# Shaping a minibinder against an oyster lectin domain

Our starting design is a helical minibinder of 64 residues that rests mainly its first and fourth helices against the target. That target, from the oyster Saccostrea cucullata, is C-type lectin domain family 17, member A-like isoform X2, or possibly one domain of it.

Target sequence: MEDITMIQVLILWSAPLLTCADCPTGWKNFQDKCYFLSHTLETWTGASIICQSYHSKLAEPNTHSEIGYLSSEVSSVSAGEFWVGITDIIAENQWIYDSSLTPIEITNWGPNEPDGQQGENCVIMSAWFHGKYADVECHTKRKFICERDKPLIGQIVG

Starting binder: MKKFSKLQLKRLIIQMAIFIASGRPIEEFSDYFKSKEELKEFFKQVAQDEELRKLAEKVYKKLQ

On binder helix 1, Ile14 lies against the target's hydrophobic loop residues Ile89, Ile90 and Leu101. Arg11 forms a salt bridge with target Asp98, and Ile18 meets target Trp44 and Cys138. Helix 2 brings Tyr32 to target Ile49. Helix 4 also covers target Ile89 and Ile90, and its Lys62 pairs with target Glu92.

Every structure and binding outcome here is a computer prediction, not a measurement. We compare each mutant with the reference, the best design so far.

## 1. K62M and L63Y

With K62M and L63Y, the modelled interaction gets weaker. Both helix 4 positions originally touch target Ile89, and methionine cannot keep lysine's salt bridge to target Glu92. That loss is a plausible cause, but the mutant cannot be placed reliably.

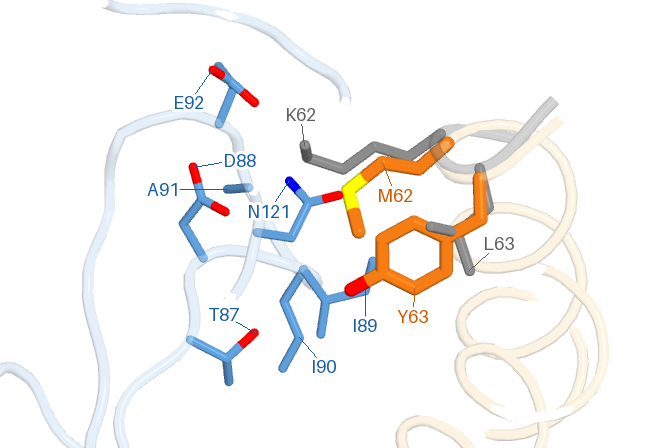
K62M and L63Y on the earlier pose, with old side chains gray, new ones orange, and target residues, including Ile89 and Glu92, blue. The close-ups each come from a single predicted structure, whose polar contacts are dashed; some don't hold up in repeat predictions, and the text doesn't count them.

## 2. L55F, K58F and V59L

These three leave predicted binding essentially unchanged. In the reference, binder Leu55 and Val59 meet target Ile90 and Ile89. Extra hydrophobic bulk on helix 4 brings no evident gain, and the pose is too uncertain to say why.

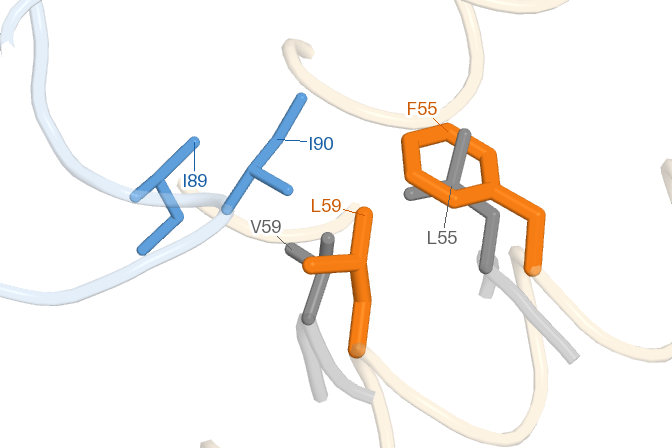
V59L and L55F beside target Ile89 and Ile90.

## 3. K10Y and L63M

This pair makes little difference to predicted binding. The binder shifts: position 63 trades target Ile89 for Trp44 and Thr45, while position 10 loosens its contact with target Leu101. Gains and losses may cancel.

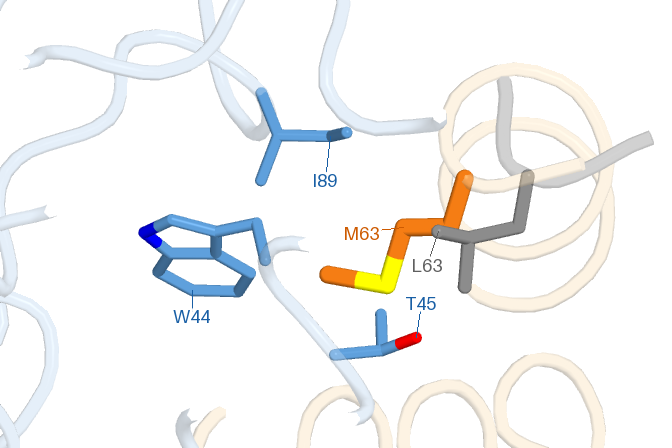
L63M near target Trp44, Thr45 and Ile89, with the old binder overlaid on the new pose.

## 4. K10R, L55P and K58Y

Together these are expected to hurt binding. No dependable pose emerges, but proline removes the leucine that covers target Ile90 and, lacking a backbone NH, may disrupt helix 4.

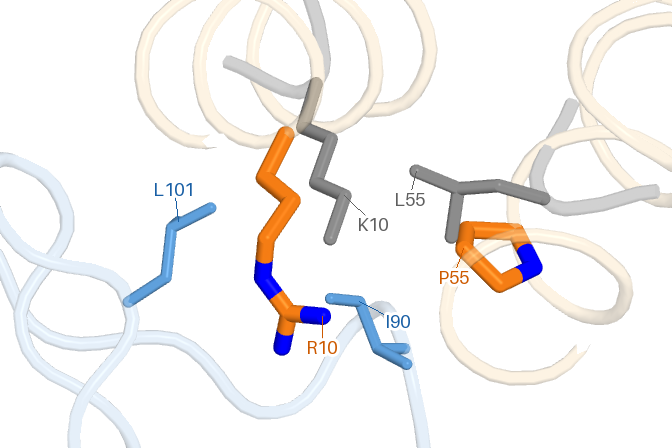
K10R and L55P beside target Ile90 and Leu101.

## 5. R11H and V59L

Predicted binding is reduced with R11H and V59L. Histidine is shorter than arginine and mostly neutral, so it probably forfeits the salt bridge to target Asp98, although the new contacts are uncertain.

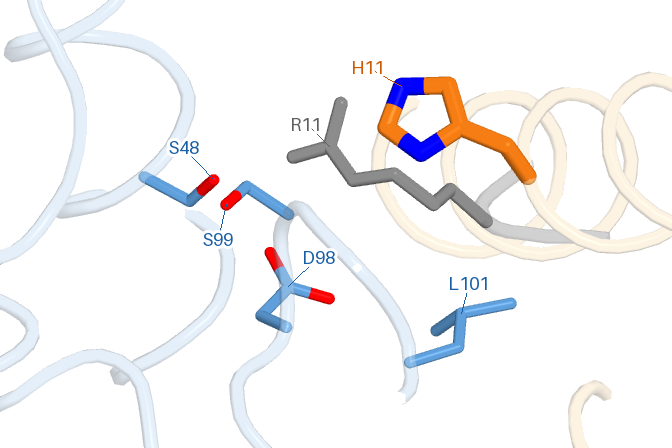
R11H near target Asp98, Ser99 and Leu101.

## 6. S22D and Y32Q

These substitutions are predicted to improve binding, and both enter the reference. Position 22 still meets target His139, and position 32 target Ile49. Binder Ile18 exchanges target Cys138 for Thr45, and some other contacts loosen, so the contacts offer no clear explanation.

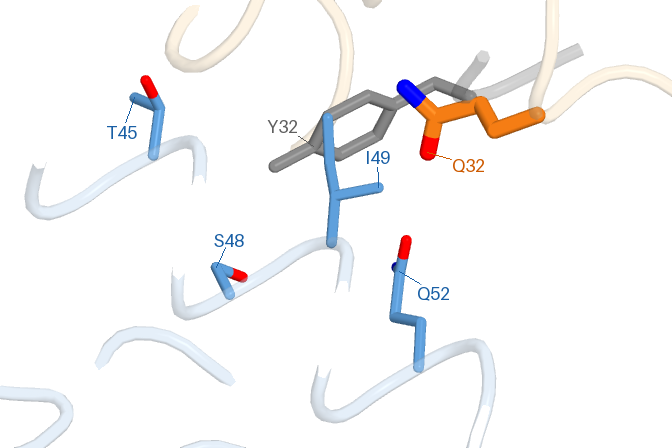
Y32Q beside target Ile49 and Gln52.

## 7. I18L, V59K and L63A

The modelled interaction holds about level with this trio. In a shifted pose, binder Lys59 gains a salt bridge to target Glu120, but position 18 loses target Trp44 and the small Ala63 loses target Ile89. The new charge pair may offset the lost packing.

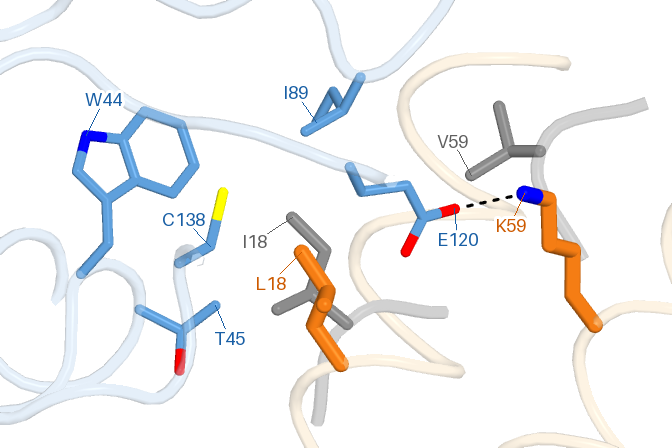
I18L and V59K with target Trp44, Ile89 and Glu120.

## 8. F19V and E28K

This pair is predicted to impair binding. Binder Phe19 spans target Thr45 and Ile49, whereas the smaller valine reaches only Thr45. Position 28 just grazes the target either way, though its charge reversal could also matter.

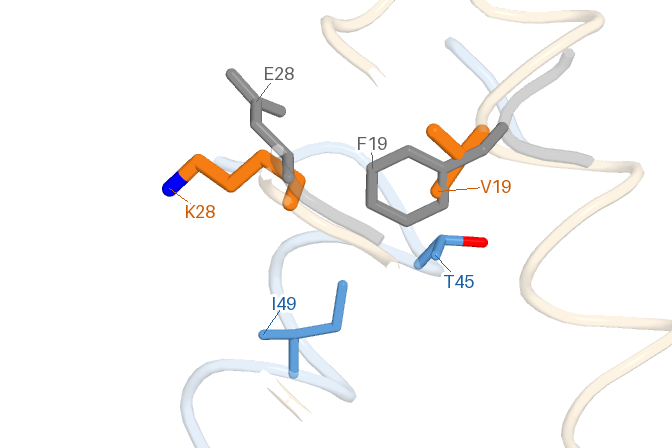
F19V and E28K beside target Thr45 and Ile49.

## 9. Q15Y and K58L

Predicted binding stays much the same with Q15Y and K58L. Tyrosine keeps the hydrogen bond to target Ser48, adds one to Asp98 and leans on Trp44. Leucine, however, gives up lysine's hydrogen bond to the backbone of target Ile90, perhaps cancelling any benefit.

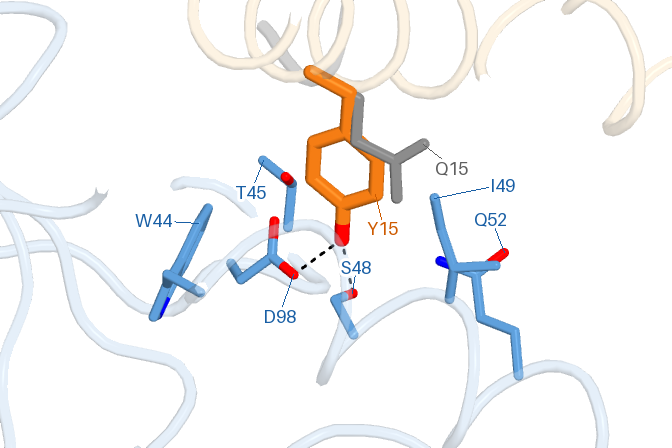
Q15Y among target Trp44, Ser48 and Asp98.

## 10. I18V and F19A

Shortening both side chains weakens the modelled interaction. Binder Ile18 sits snugly against target Trp44, Thr45 and Ile89, but valine only skims the surface. Alanine loses phenylalanine's hold on target Thr45 and Ile49. Helix 1 seems to need reach here.

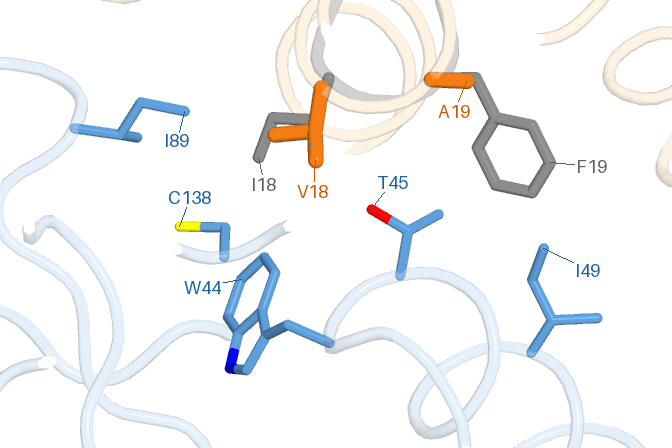
I18V and F19A facing target Trp44, Thr45, Ile49 and Ile89.

## 11. Q32L and K58E

These two are expected to hurt binding. Leucine preserves the contact with target Ile49, but glutamate cannot donate lysine's hydrogen bond to the backbone of target Ile90. That makes position 58 the likelier cause.

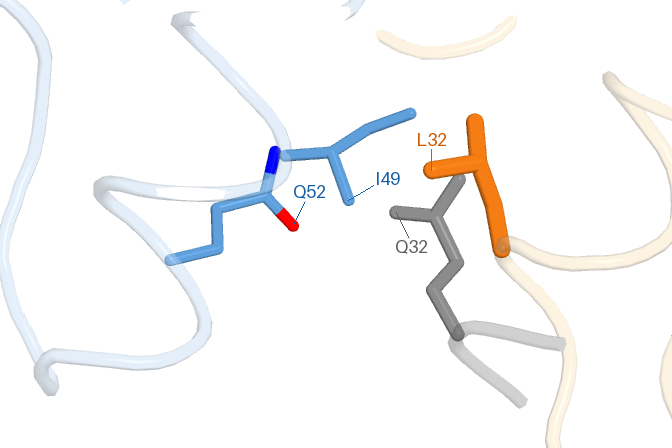
Q32L beside target Ile49 and Gln52.

## 12. E28K and L63V

With this pair, predicted binding is reduced. Valine still meets target Ile89, and position 28 loses only a glancing touch on target Ile49. The contacts explain little, though E28K also appears in mutant 8.

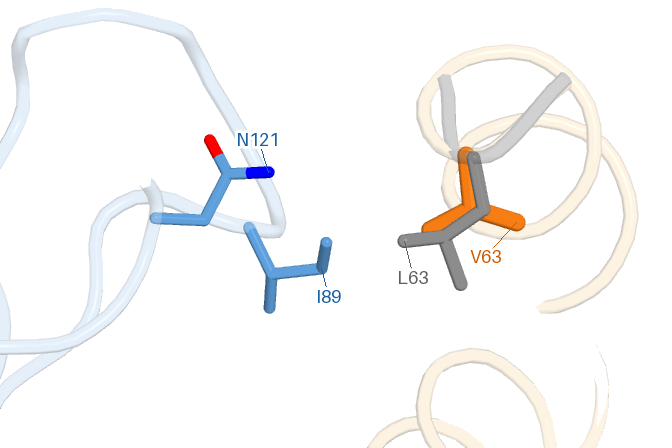
L63V near target Ile89 and Asn121.

## 13. L7Q and I18T

The modelled interaction gets weaker with these polar replacements. Threonine hydrogen-bonds to target Thr45 but gives up Trp44 and Ile89, while glutamine draws away from target Ser100 and Leu101. The new hydrogen bonding apparently fails to repay the lost packing.

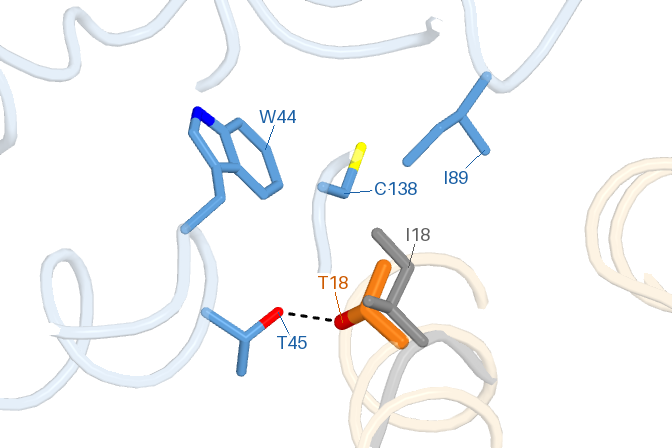
I18T among target Trp44, Thr45 and Ile89.

## 14. L7F and R11Y

These aromatic substitutions are predicted to impair binding. Phenylalanine retains leucine's contacts, but tyrosine loses arginine's salt bridge and backbone hydrogen bond to target Asp98. Alongside mutant 5, this suggests that binder position 11 prefers arginine.

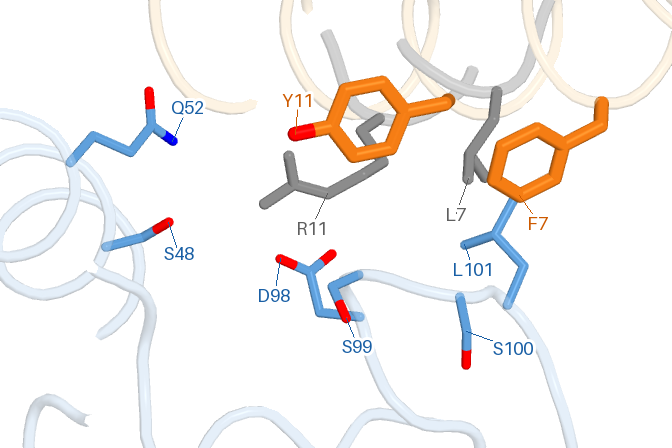
R11Y and L7F beside target Asp98, Ser100 and Leu101.

## 15. I14M, L55F and L63M

Predicted binding falls with these hydrophobic swaps. Each keeps its partners among target Ile89, Ile90 and Leu101, so the contacts don't explain the result. Flexible methionines may simply cost more to hold in place.

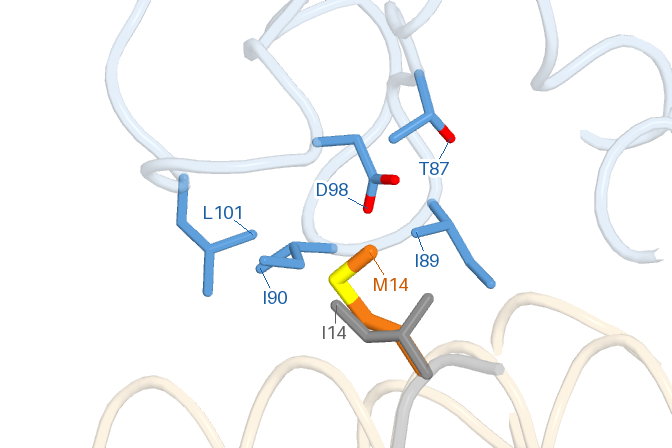
I14M against target Ile89, Ile90 and Leu101.

## 16. Q15E and I18K

With Q15E and I18K, the modelled interaction gets much stronger, and both are carried forward. The binder shifts. Its Lys18 keeps isoleucine's contacts with target Trp44 and Thr45, while adding a hydrogen bond to Ser48 and a salt bridge to Asp98. Lysine seems suited to this spot, with a hydrocarbon stem for packing and a charged tip for polar partners.

Position 15 moves its hydrogen bond from target Ser48 to Gln52, although its new negative charge lies near target Asp98. Binder Asp22 gains a hydrogen bond to target Thr43. This mutant cannot divide the credit between the substitutions.

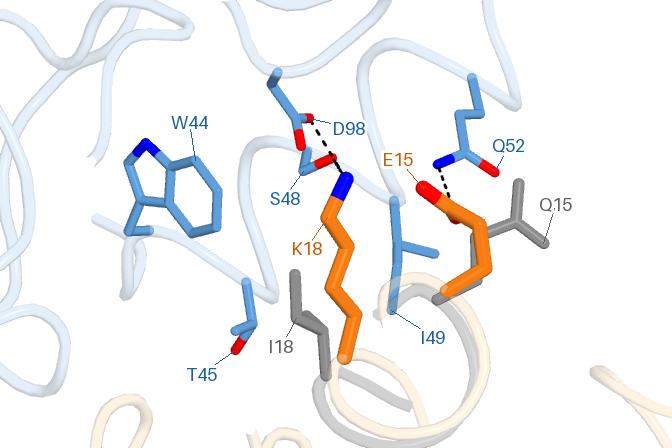
I18K and Q15E near target Ser48, Gln52 and Asp98, with the old binder overlaid on the new pose.

## 17. K10I, F19Y and A21V

This trio is expected to help binding, and all three join the reference. Valine settles against target Thr45, which alanine hardly reaches. Tyrosine keeps phenylalanine's contact with target Ile49, now also touched by binder Lys18, and position 10 remains peripheral. A closer fit along the target helix may explain the gain.

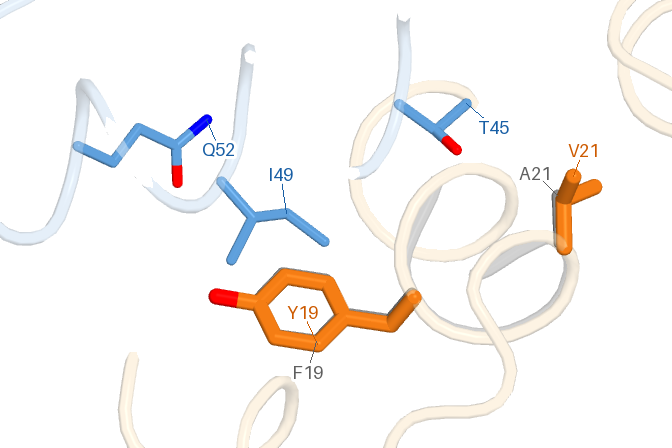
F19Y and A21V beside target Thr45, Ile49 and Gln52.

## 18. R24K, V59T and K62Q

Predicted binding is sharply reduced by these three. Positions 24 and 59 keep similar contacts, but glutamine loses binder Lys62's salt bridge to target Glu92 and its hydrogen bonds to target Asn121. That is the likeliest cause, although binder Val21 and Asp22 also slip off target Thr45.

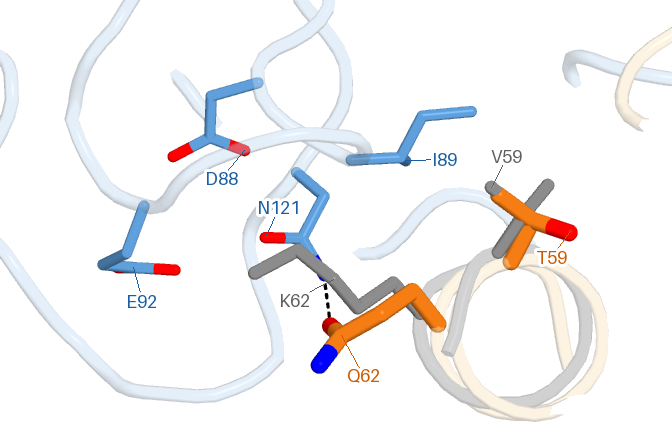
K62Q and V59T near target Ile89, Glu92 and Asn121.

## 19. E15Q and K18E

This pair makes the modelled interaction far weaker. Glutamine retains the hydrogen bond to target Gln52. Binder Glu18, however, loses target Trp44, Ser48 and Ile49, and faces target Asp98 with a like charge. Turning attraction into repulsion probably accounts for much of the drop.

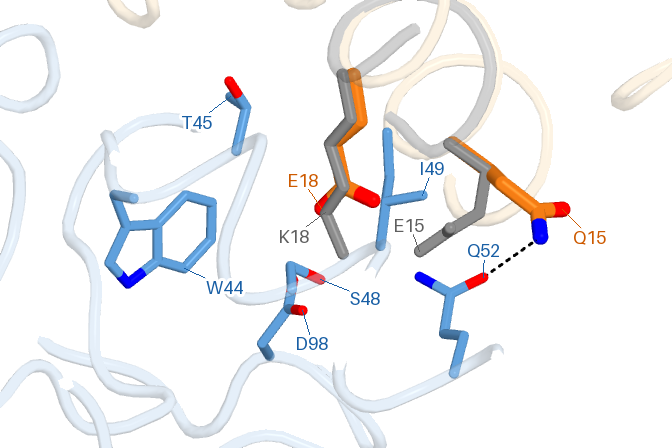
K18E and E15Q among target Ser48, Gln52 and Asp98.

## What this target wants from a binder

The best design is mutant 17, with a confidently modelled interface and far better predicted binding than the start. It carries K10I, Q15E, I18K, F19Y, A21V, S22D and Y32Q.

Final binder: MKKFSKLQLIRLIIEMAKYIVDGRPIEEFSDQFKSKEELKEFFKQVAQDEELRKLAEKVYKKLQ

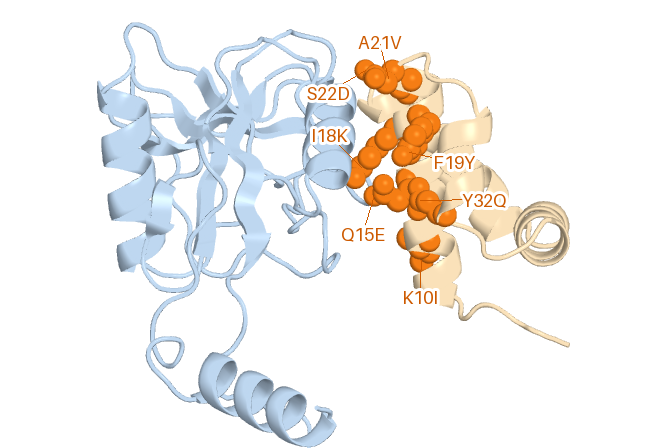
The final complex, with the target pale blue, the binder pale orange and side chains that differ from the start as orange spheres.

Because every mutant combines substitutions, individual preferences are inferences. Above all, the predictions favor two binder lysines: Lys18, reaching target Ser48 and Asp98, and Lys62, engaging target Glu92 and Asn121. They also favor keeping Arg11 and Lys58, which hydrogen-bond to the target backbone at Ser100 and Ile90.

Around these, they favor hydrophobic cover: Ile14 on target Ile89, Ile90 and Leu101, Leu63 on target Trp44, Thr45 and Ile89, an aromatic ring at position 19 on target Ile49, and Val21 on target Thr45. Binder Glu15 and Asp22 supply hydrogen bonds to target Gln52 and Thr43.

The predictions disfavor acidic residues at binder positions 18 and 58, short side chains at 18 and 19, lysine at 28, proline within helix 4, and losing the positive charge at 11 or 62.